# Mutations in a minibinder against a Gag P30 domain-containing protein

The target was the core shell protein Gag P30 domain-containing protein of Hirundo rustica rustica.

Target sequence: MGSLLEDPLGVAERLDQFLGPSIYTWDELQAILNILFTAEERNMIRRAGMRIWDSQHAQGPLADTKWPLQDPNWNHQQQDHRINMQDLRGIIVQGIREAVPRGQNINKAFNERQKKEETPTD

Starting binder: SKEEQIARYELGLELGEEIAQISDEELARRGREAAREKGLPRPFTAAELRAITNRPFEEAKEEYERALQ

Structure prediction before any mutation:
């Protein structure tokens, strides 16, 4: 997959390509994010993705409606739910693209903190 | 396209190897973290997390095999 800090555009493209044309539920997308990214990275992705969505959609549901913090129980049987799941994936992909400011010491500090002893053995 | 399907499958093999390096214990920890952050009624198990990420790989494999026909 590559590193979010080193290659955010590449990570975004590879995740989007990997997921393919299928529609993933809210909980599946959150699980994927938890496998691939640290908590801090996920926060950065969410902030960036929500900002981009709102900047592009002044006349519709805002990003906090499109990326709820709790499972909205969207399912494949309803068209509006499928649209919401597809939109959330788009918010995530754009958030990955824009999560990390280029070439800054903040990126290095963030990466080191999330990797270091975050998961010590019990 | 066929090139895209091949690329997706090859990416799935790479991601599968990356995820395989994560222990079940670490995946379970990530599942517990997800439940706390997102208000899920229970944590994802390691098996559930592996199944979720394996689904797009299986889909990519099926599309790749169809494209070869």
């Amino acid at each position: 997959m590559g590193s979010l800090l080193e290659d955010p555009l590449g990570v975004a493209e590879r995740l989007d390509q990997f997921l393919g044309p299928s529609i993933y539920t809210w909980d599946e997308l959150q699980a994927i994010l938890n496998i691939l990214f640290t908590a801090e990275e996920r926060n950065m992705i969410r902030r960036a993705g929500m900002r981009i969505w709102d900047s592009q959609h002044a006349q519709g549901p805002l990003a906090d409606t499109k990326w709820p913090l709790q499972d909205p129980n969207w399912n494949h049987q309803q068209q509006d739910h499928r649209i919401n799941m597809q939109d959330l994936r788009g918010i995530i992909v754009q958030g990955i693209r824009e999560a990390v400011p280029r070439g800054q010491n903040i990126n290095k500090a963030f990466n080191e903190r999330q990797k270091k002893e975050e998961t010590p053995t019990d | 396209s066929k090139e895209e399907q091949i690329a997706r499958y090859e990416l799935g093999l790479e991601l599968g190897e990356e995820i395989a390096q994560i222990s079940d214990e670490e995946l379970a920890r990530r599942g517990r973290e997800a439940a706390r952050e997102k208000g899920l009624p229970r944590p994802f198990t390691a098996a559930e997390l592996r199944a979720i990420t394996n689904r797009p790989f299986e889909e990519a494999k099926e599309e790749y095999e169809r494209a070869l026909q």

All structures and changes in binding described here were predicted, and none was measured.

## Glycine 12 to phenylalanine

The first design changed binder glycine 12, which grazed target Phe18 from helix 1, to phenylalanine. It was predicted to bind far worse. No reliable complex emerged, possibly because the ring needed more room than this position offered.

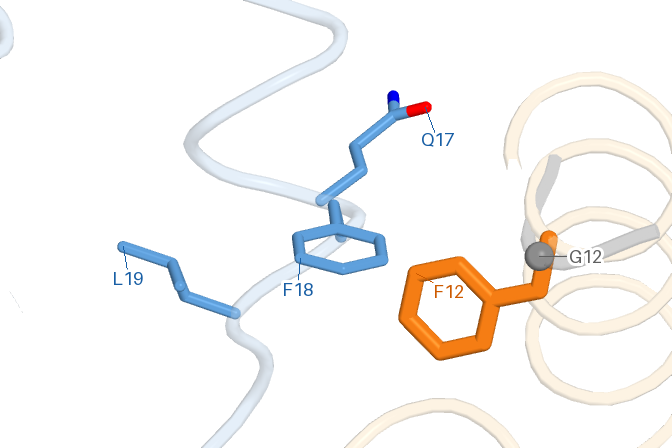
Glycine 12 (gray) to phenylalanine (orange), with target Gln17, Phe18 and Leu19 (blue). These views use one predicted model apiece and draw its polar contacts as dashes; the text counts only contacts that most of the models share.

## Leucine 49 to lysine, arginine 55 to valine

In binder helix 3, lysine replaced Leu49, which touched target Ala31 and Ile35, and valine replaced Arg55, which lay against target Tyr24 and formed a salt bridge with Glu28. The predicted loss was large, and the binder could not be placed with confidence. A charge on a nonpolar patch or a branched hydrocarbon beside an acid could have been responsible.

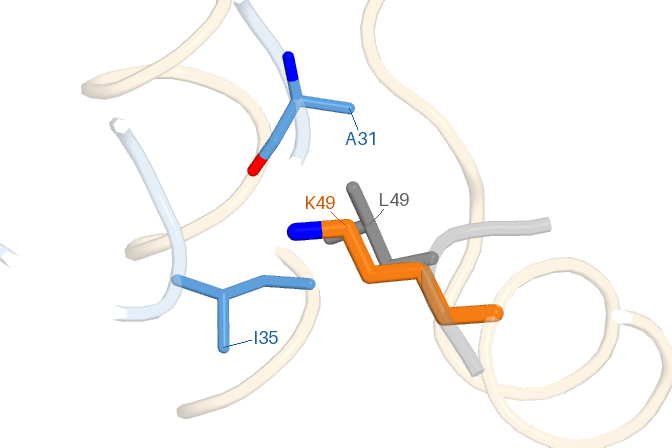
Leucine 49 to lysine, overlaid on the parent's pose, with target Ala31 and Ile35.

## Arginine 55 to isoleucine

Binder arginine 55, the partner of target Tyr24 and Glu28, was next changed to isoleucine alone. This was expected to reduce affinity sharply. No dependable pose remained. Isoleucine cannot pair with glutamate, and its branched, nonpolar bulk may also have fitted poorly.

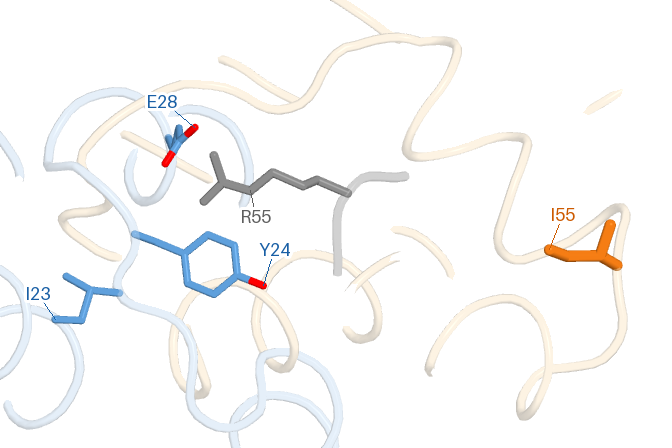
Arginine 55 to isoleucine, overlaid on the parent's pose, with target Ile23, Tyr24 and Glu28.

## Leucine 11 to glutamine, threonine 53 to phenylalanine

Binder Leu11, resting on target Arg14, Gln17 and Phe18, became glutamine, while Thr53, against target Ile35, became phenylalanine. The design was predicted to bind worse. Gln11 kept only Arg14, whereas Phe53 reached target Phe18, Ile32, Ile35 and Leu36. The ring may have crowded the site, or failed to offset the packing lost in helix 1.

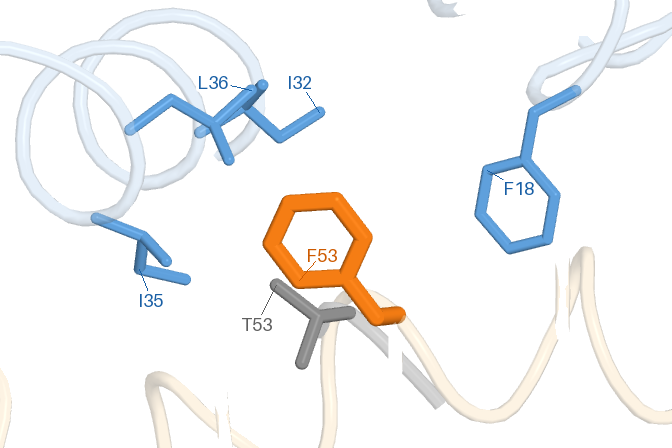
Threonine 53 to phenylalanine, with target Phe18, Ile32, Ile35 and Leu36.

## Glycine 12 to methionine, alanine 34 to tyrosine

Methionine replaced binder Gly12, near target Phe18, and tyrosine replaced Ala34, which met target Asn34 from helix 2. Together they were predicted to be harmful. The pose was uncertain, but either enlargement could have obstructed a close approach.

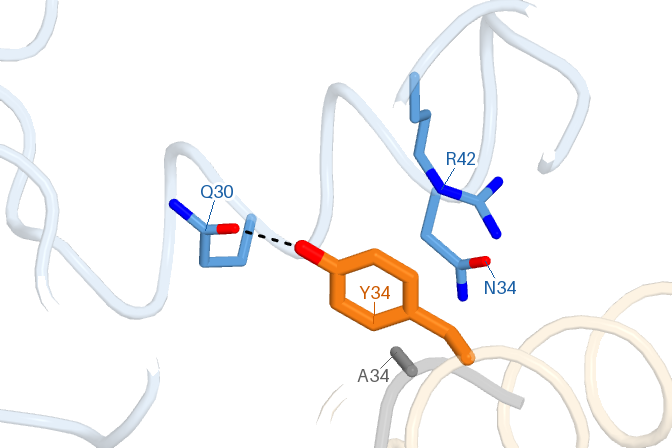
Alanine 34 to tyrosine, with target Gln30, Asn34 and Arg42.

## Lysine 38 to glutamine

Binder lysine 38, which leaned on target Trp26 from helix 2, was changed to glutamine. The predicted gain was large, and this design became the parent.

Gln38 formed a hydrogen bond with target Asn34, suggesting that a neutral amide, able to both donate and accept, suited this polar spot. Contacts along helix 1 also shifted. Binder Leu15 gained target Arg14, Leu15 and Leu36, while binder Arg8 lost its hydrogen bonds to the target backbone and binder Leu11 left target Gln17.

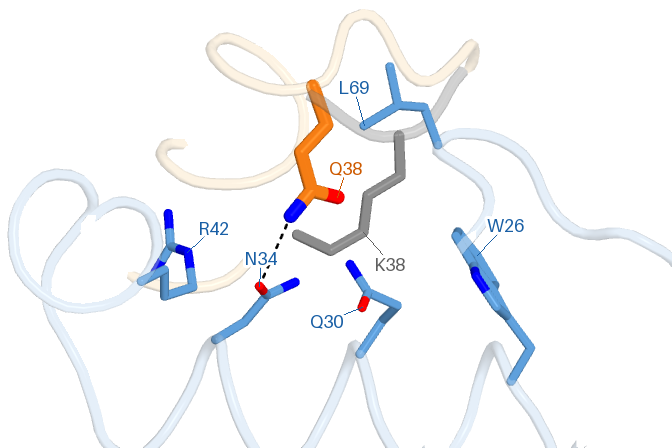
Lysine 38 to glutamine, with target Trp26, Gln30, Asn34 and Arg42.

## Phenylalanine 44 to lysine, alanine 60 to valine

The binder's loop residue Phe44, against target Asp27 and Ala31, became lysine, and Ala60, without a lasting contact, became valine. The pair was expected to enhance affinity and was carried forward in the new parent.

Lys44 kept Ala31 and formed a salt bridge with Asp27, plausibly a better match for an acid than an aromatic ring. Val60 only brushed target Gln17, although neither mutation was tested alone. Elsewhere, binder Phe57 gained target Phe18, and binder Ile19 lost target Ile35.

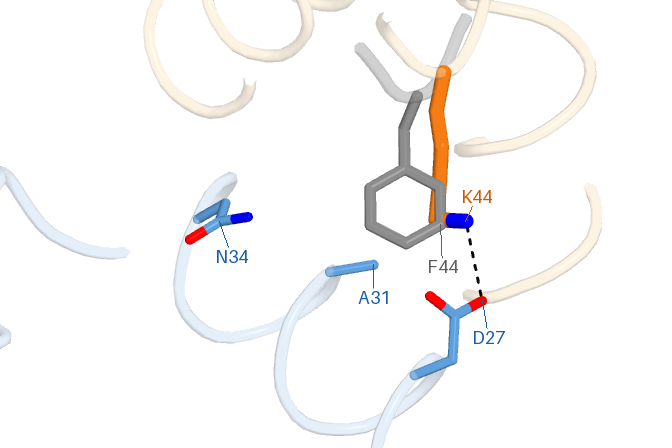
Phenylalanine 44 to lysine, with target Asp27, Ala31 and Asn34.

## Proline 56 to aspartate

Binder proline 56, nestled against target Phe18 and Tyr24, was changed to aspartate. This was predicted to be damaging. Asp56 hydrogen-bonded to target Ser22, but binder Glu59 lost its bonds to Ser22 and Tyr24, and binder Phe57 left Phe18. Proline's nonpolar ring probably suited the two aromatics better than a carboxylate did.

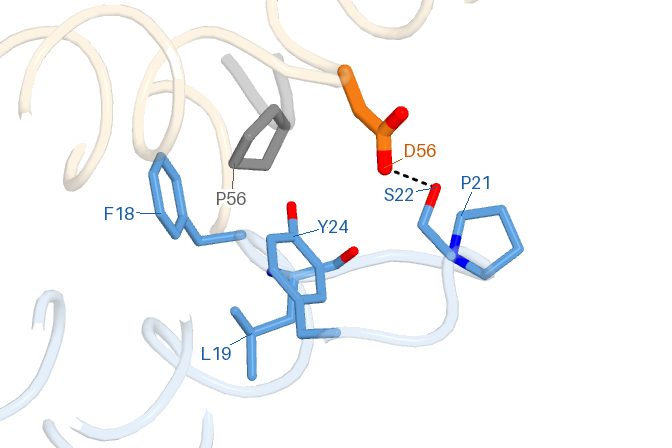
Proline 56 to aspartate, with target Phe18, Ser22 and Tyr24.

## Leucine 15 to glycine

Glycine replaced binder Leu15, which touched target Met1, Arg14, Leu15, Phe18 and Leu36. A large predicted loss followed, with no trustworthy pose. Removing the side chain probably left a hydrophobic cavity and may have loosened helix 1.

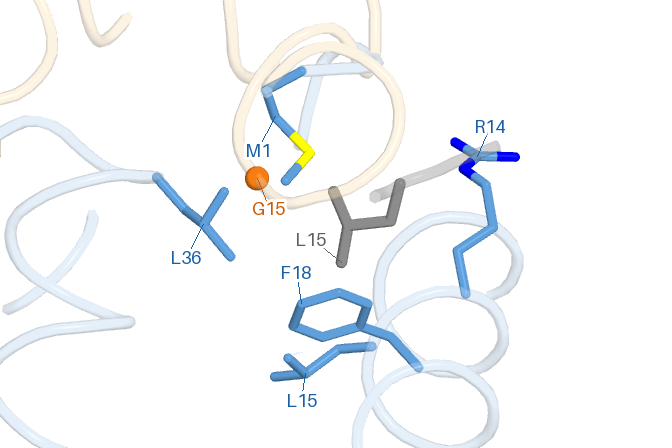
Leucine 15 to glycine, overlaid on the parent's pose, with target Met1, Arg14, Leu15, Phe18 and Leu36.

## Glycine 12 to glutamine, isoleucine 22 to methionine

Binder Gly12, now skimming target Arg14, Gln17 and Phe18, became glutamine, and loop residue Ile22, just reaching target Ile35, became methionine. The design was predicted to bind much worse. Gln12 met Gln17 and Met22 met Ile35, but binder Arg8, Leu15 and Phe57 each lost packing, as though added bulk had displaced them.

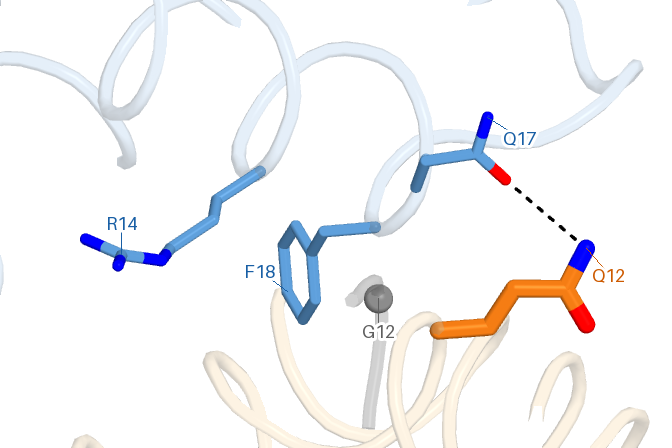
Glycine 12 to glutamine, with target Arg14, Gln17 and Phe18.

## Leucine 27 to glycine, leucine 49 to lysine

Binder Leu27 and Leu49, both against target Ile35, became glycine and lysine respectively. This was predicted to be severely damaging. No reliable complex was obtained, perhaps because both mutations withdrew nonpolar cover from Ile35.

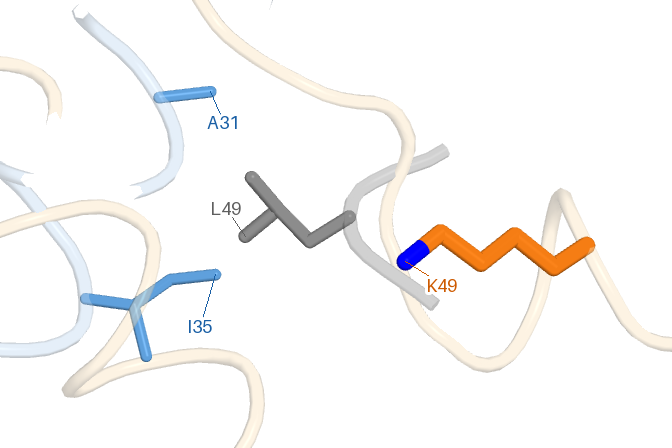
Leucine 49 to lysine, overlaid on the parent's pose, with target Ala31 and Ile35.

## Glutamate 18 to arginine, arginine 55 to serine

Arginine replaced binder Glu18, which touched target Met1 and hydrogen-bonded to its backbone, and serine replaced Arg55, still engaged with target Tyr24 and Glu28. The pair was predicted to be tolerated, with essentially no change, and the parent was retained.

Arg18 scarcely reached Met1 and Ser55 had no stable partner, while binder Glu14 gained target Arg14. The Glu28 salt bridge thus appeared dispensable here. The earlier predicted loss with isoleucine may have reflected its shape or the different parent.

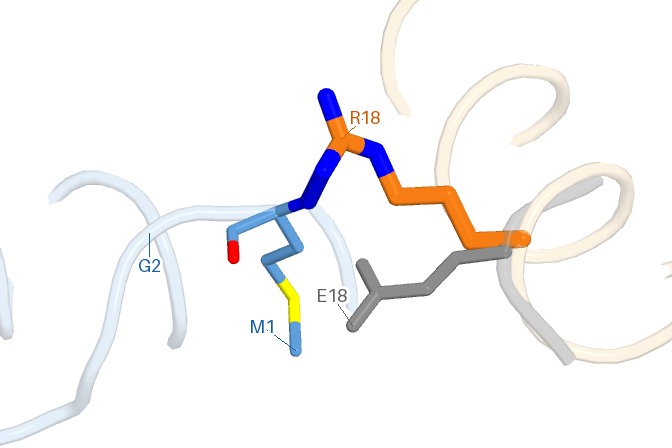
Glutamate 18 to arginine, with target Met1 and Gly2.

## Arginine 8 to asparagine

Binder arginine 8, lying against target Gln17, was changed to asparagine. The mutation was predicted to be harmless but offered no gain, so the parent stayed. Asn8 kept the contact, which apparently required no positive charge.

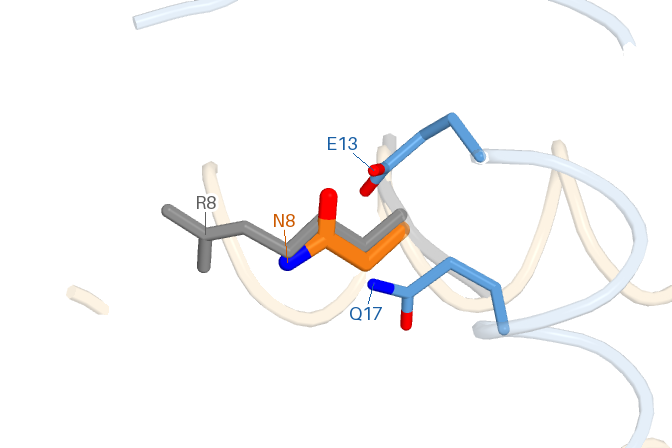
Arginine 8 to asparagine, with target Glu13 and Gln17.

## Leucine 11 to asparagine, isoleucine 19 to methionine

Binder Leu11, on target Arg14 and Gln17, became asparagine, and Ile19, on target Phe18 and Leu36, became methionine. These mutations were expected to reduce affinity. Both positions kept their partners and Met19 added target Ile35, so the contacts did not explain the result.

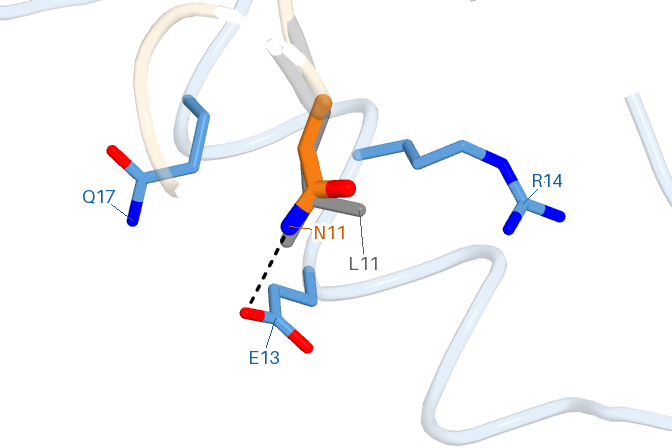
Leucine 11 to asparagine, with target Glu13, Arg14 and Gln17.

## Glycine 12 to leucine, alanine 46 to proline

Leucine replaced binder Gly12, close to target Arg14, Gln17 and Phe18, and proline replaced Ala46, which had no persistent contact. The predicted loss was large. Leu12 pressed on Phe18 and other contacts formed, but binder Leu15 lost target Arg14, Leu15 and Leu36. Leucine may have wedged helix 1 away, although proline could also have disturbed helix 3.

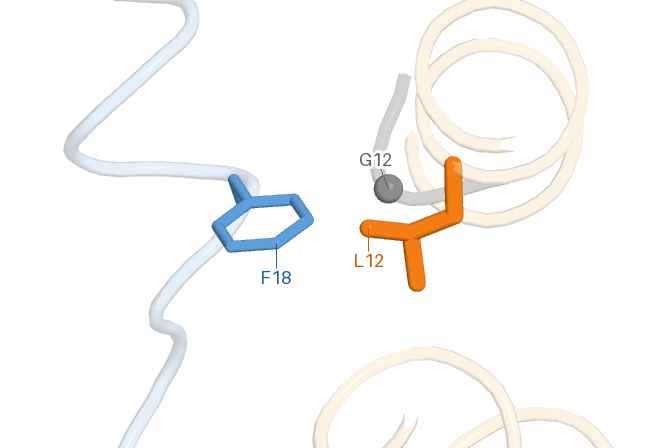
Glycine 12 to leucine, with target Phe18 and the parent overlaid on the new pose.

## Glutamate 37 to serine, glutamine 38 to lysine

Binder Glu37, salt-bridged to target Arg42, became serine, and Gln38, hydrogen-bonded to target Asn34, reverted to lysine. The combination was predicted to be very harmful, and the pose was unresolved. This agreed with the earlier preference for glutamine, leaving the share owed to Glu37 unknown.

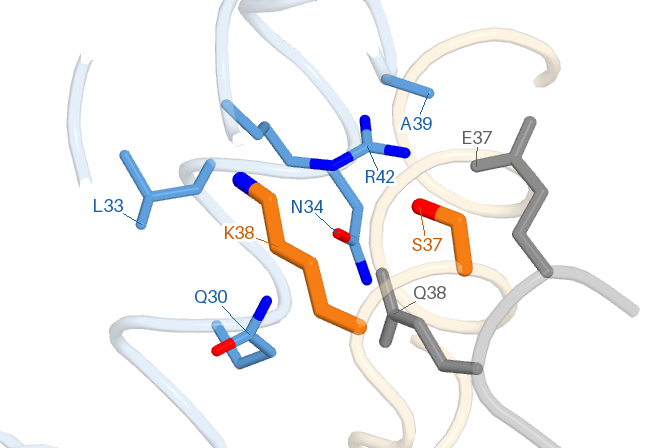
Glutamate 37 to serine and glutamine 38 to lysine, overlaid on the parent's pose, with target Asn34 and Arg42.

## The final design and the target's preferences

The best design carried lysine 38 to glutamine, phenylalanine 44 to lysine and alanine 60 to valine. It was predicted to bind far better than the start, with a confidently modelled interface.

Final binder: SKEEQIARYELGLELGEEIAQISDEELARRGREAAREQGLPRPKTAAELRAITNRPFEEVKEEYERALQ

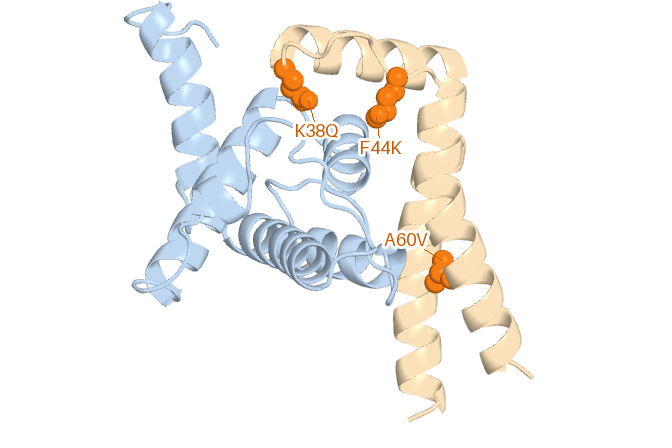
The final complex, with the target pale blue, the binder pale orange and the mutated side chains as orange spheres.

The predictions favored nonpolar cover for target Phe18, Ile35 and Leu36. Binder Leu15 and Pro56 had the clearest support, while Leu27, Leu49 and the nearby Leu11 were changed only in paired mutations. Around this core, they favored matched polar partners: above all a neutral amide at binder position 38 for target Asn34, and less certainly a cation at 44 for target Asp27 and an anion at 37 for target Arg42.

In the final design, asparagine at binder position 8 was predicted to be tolerated, as was arginine at 18 together with serine at 55. The predictions favored keeping glycine at 12 and avoiding glycine at 15, lysine at 38, isoleucine at 55, aspartate at 56 and probably lysine at 49.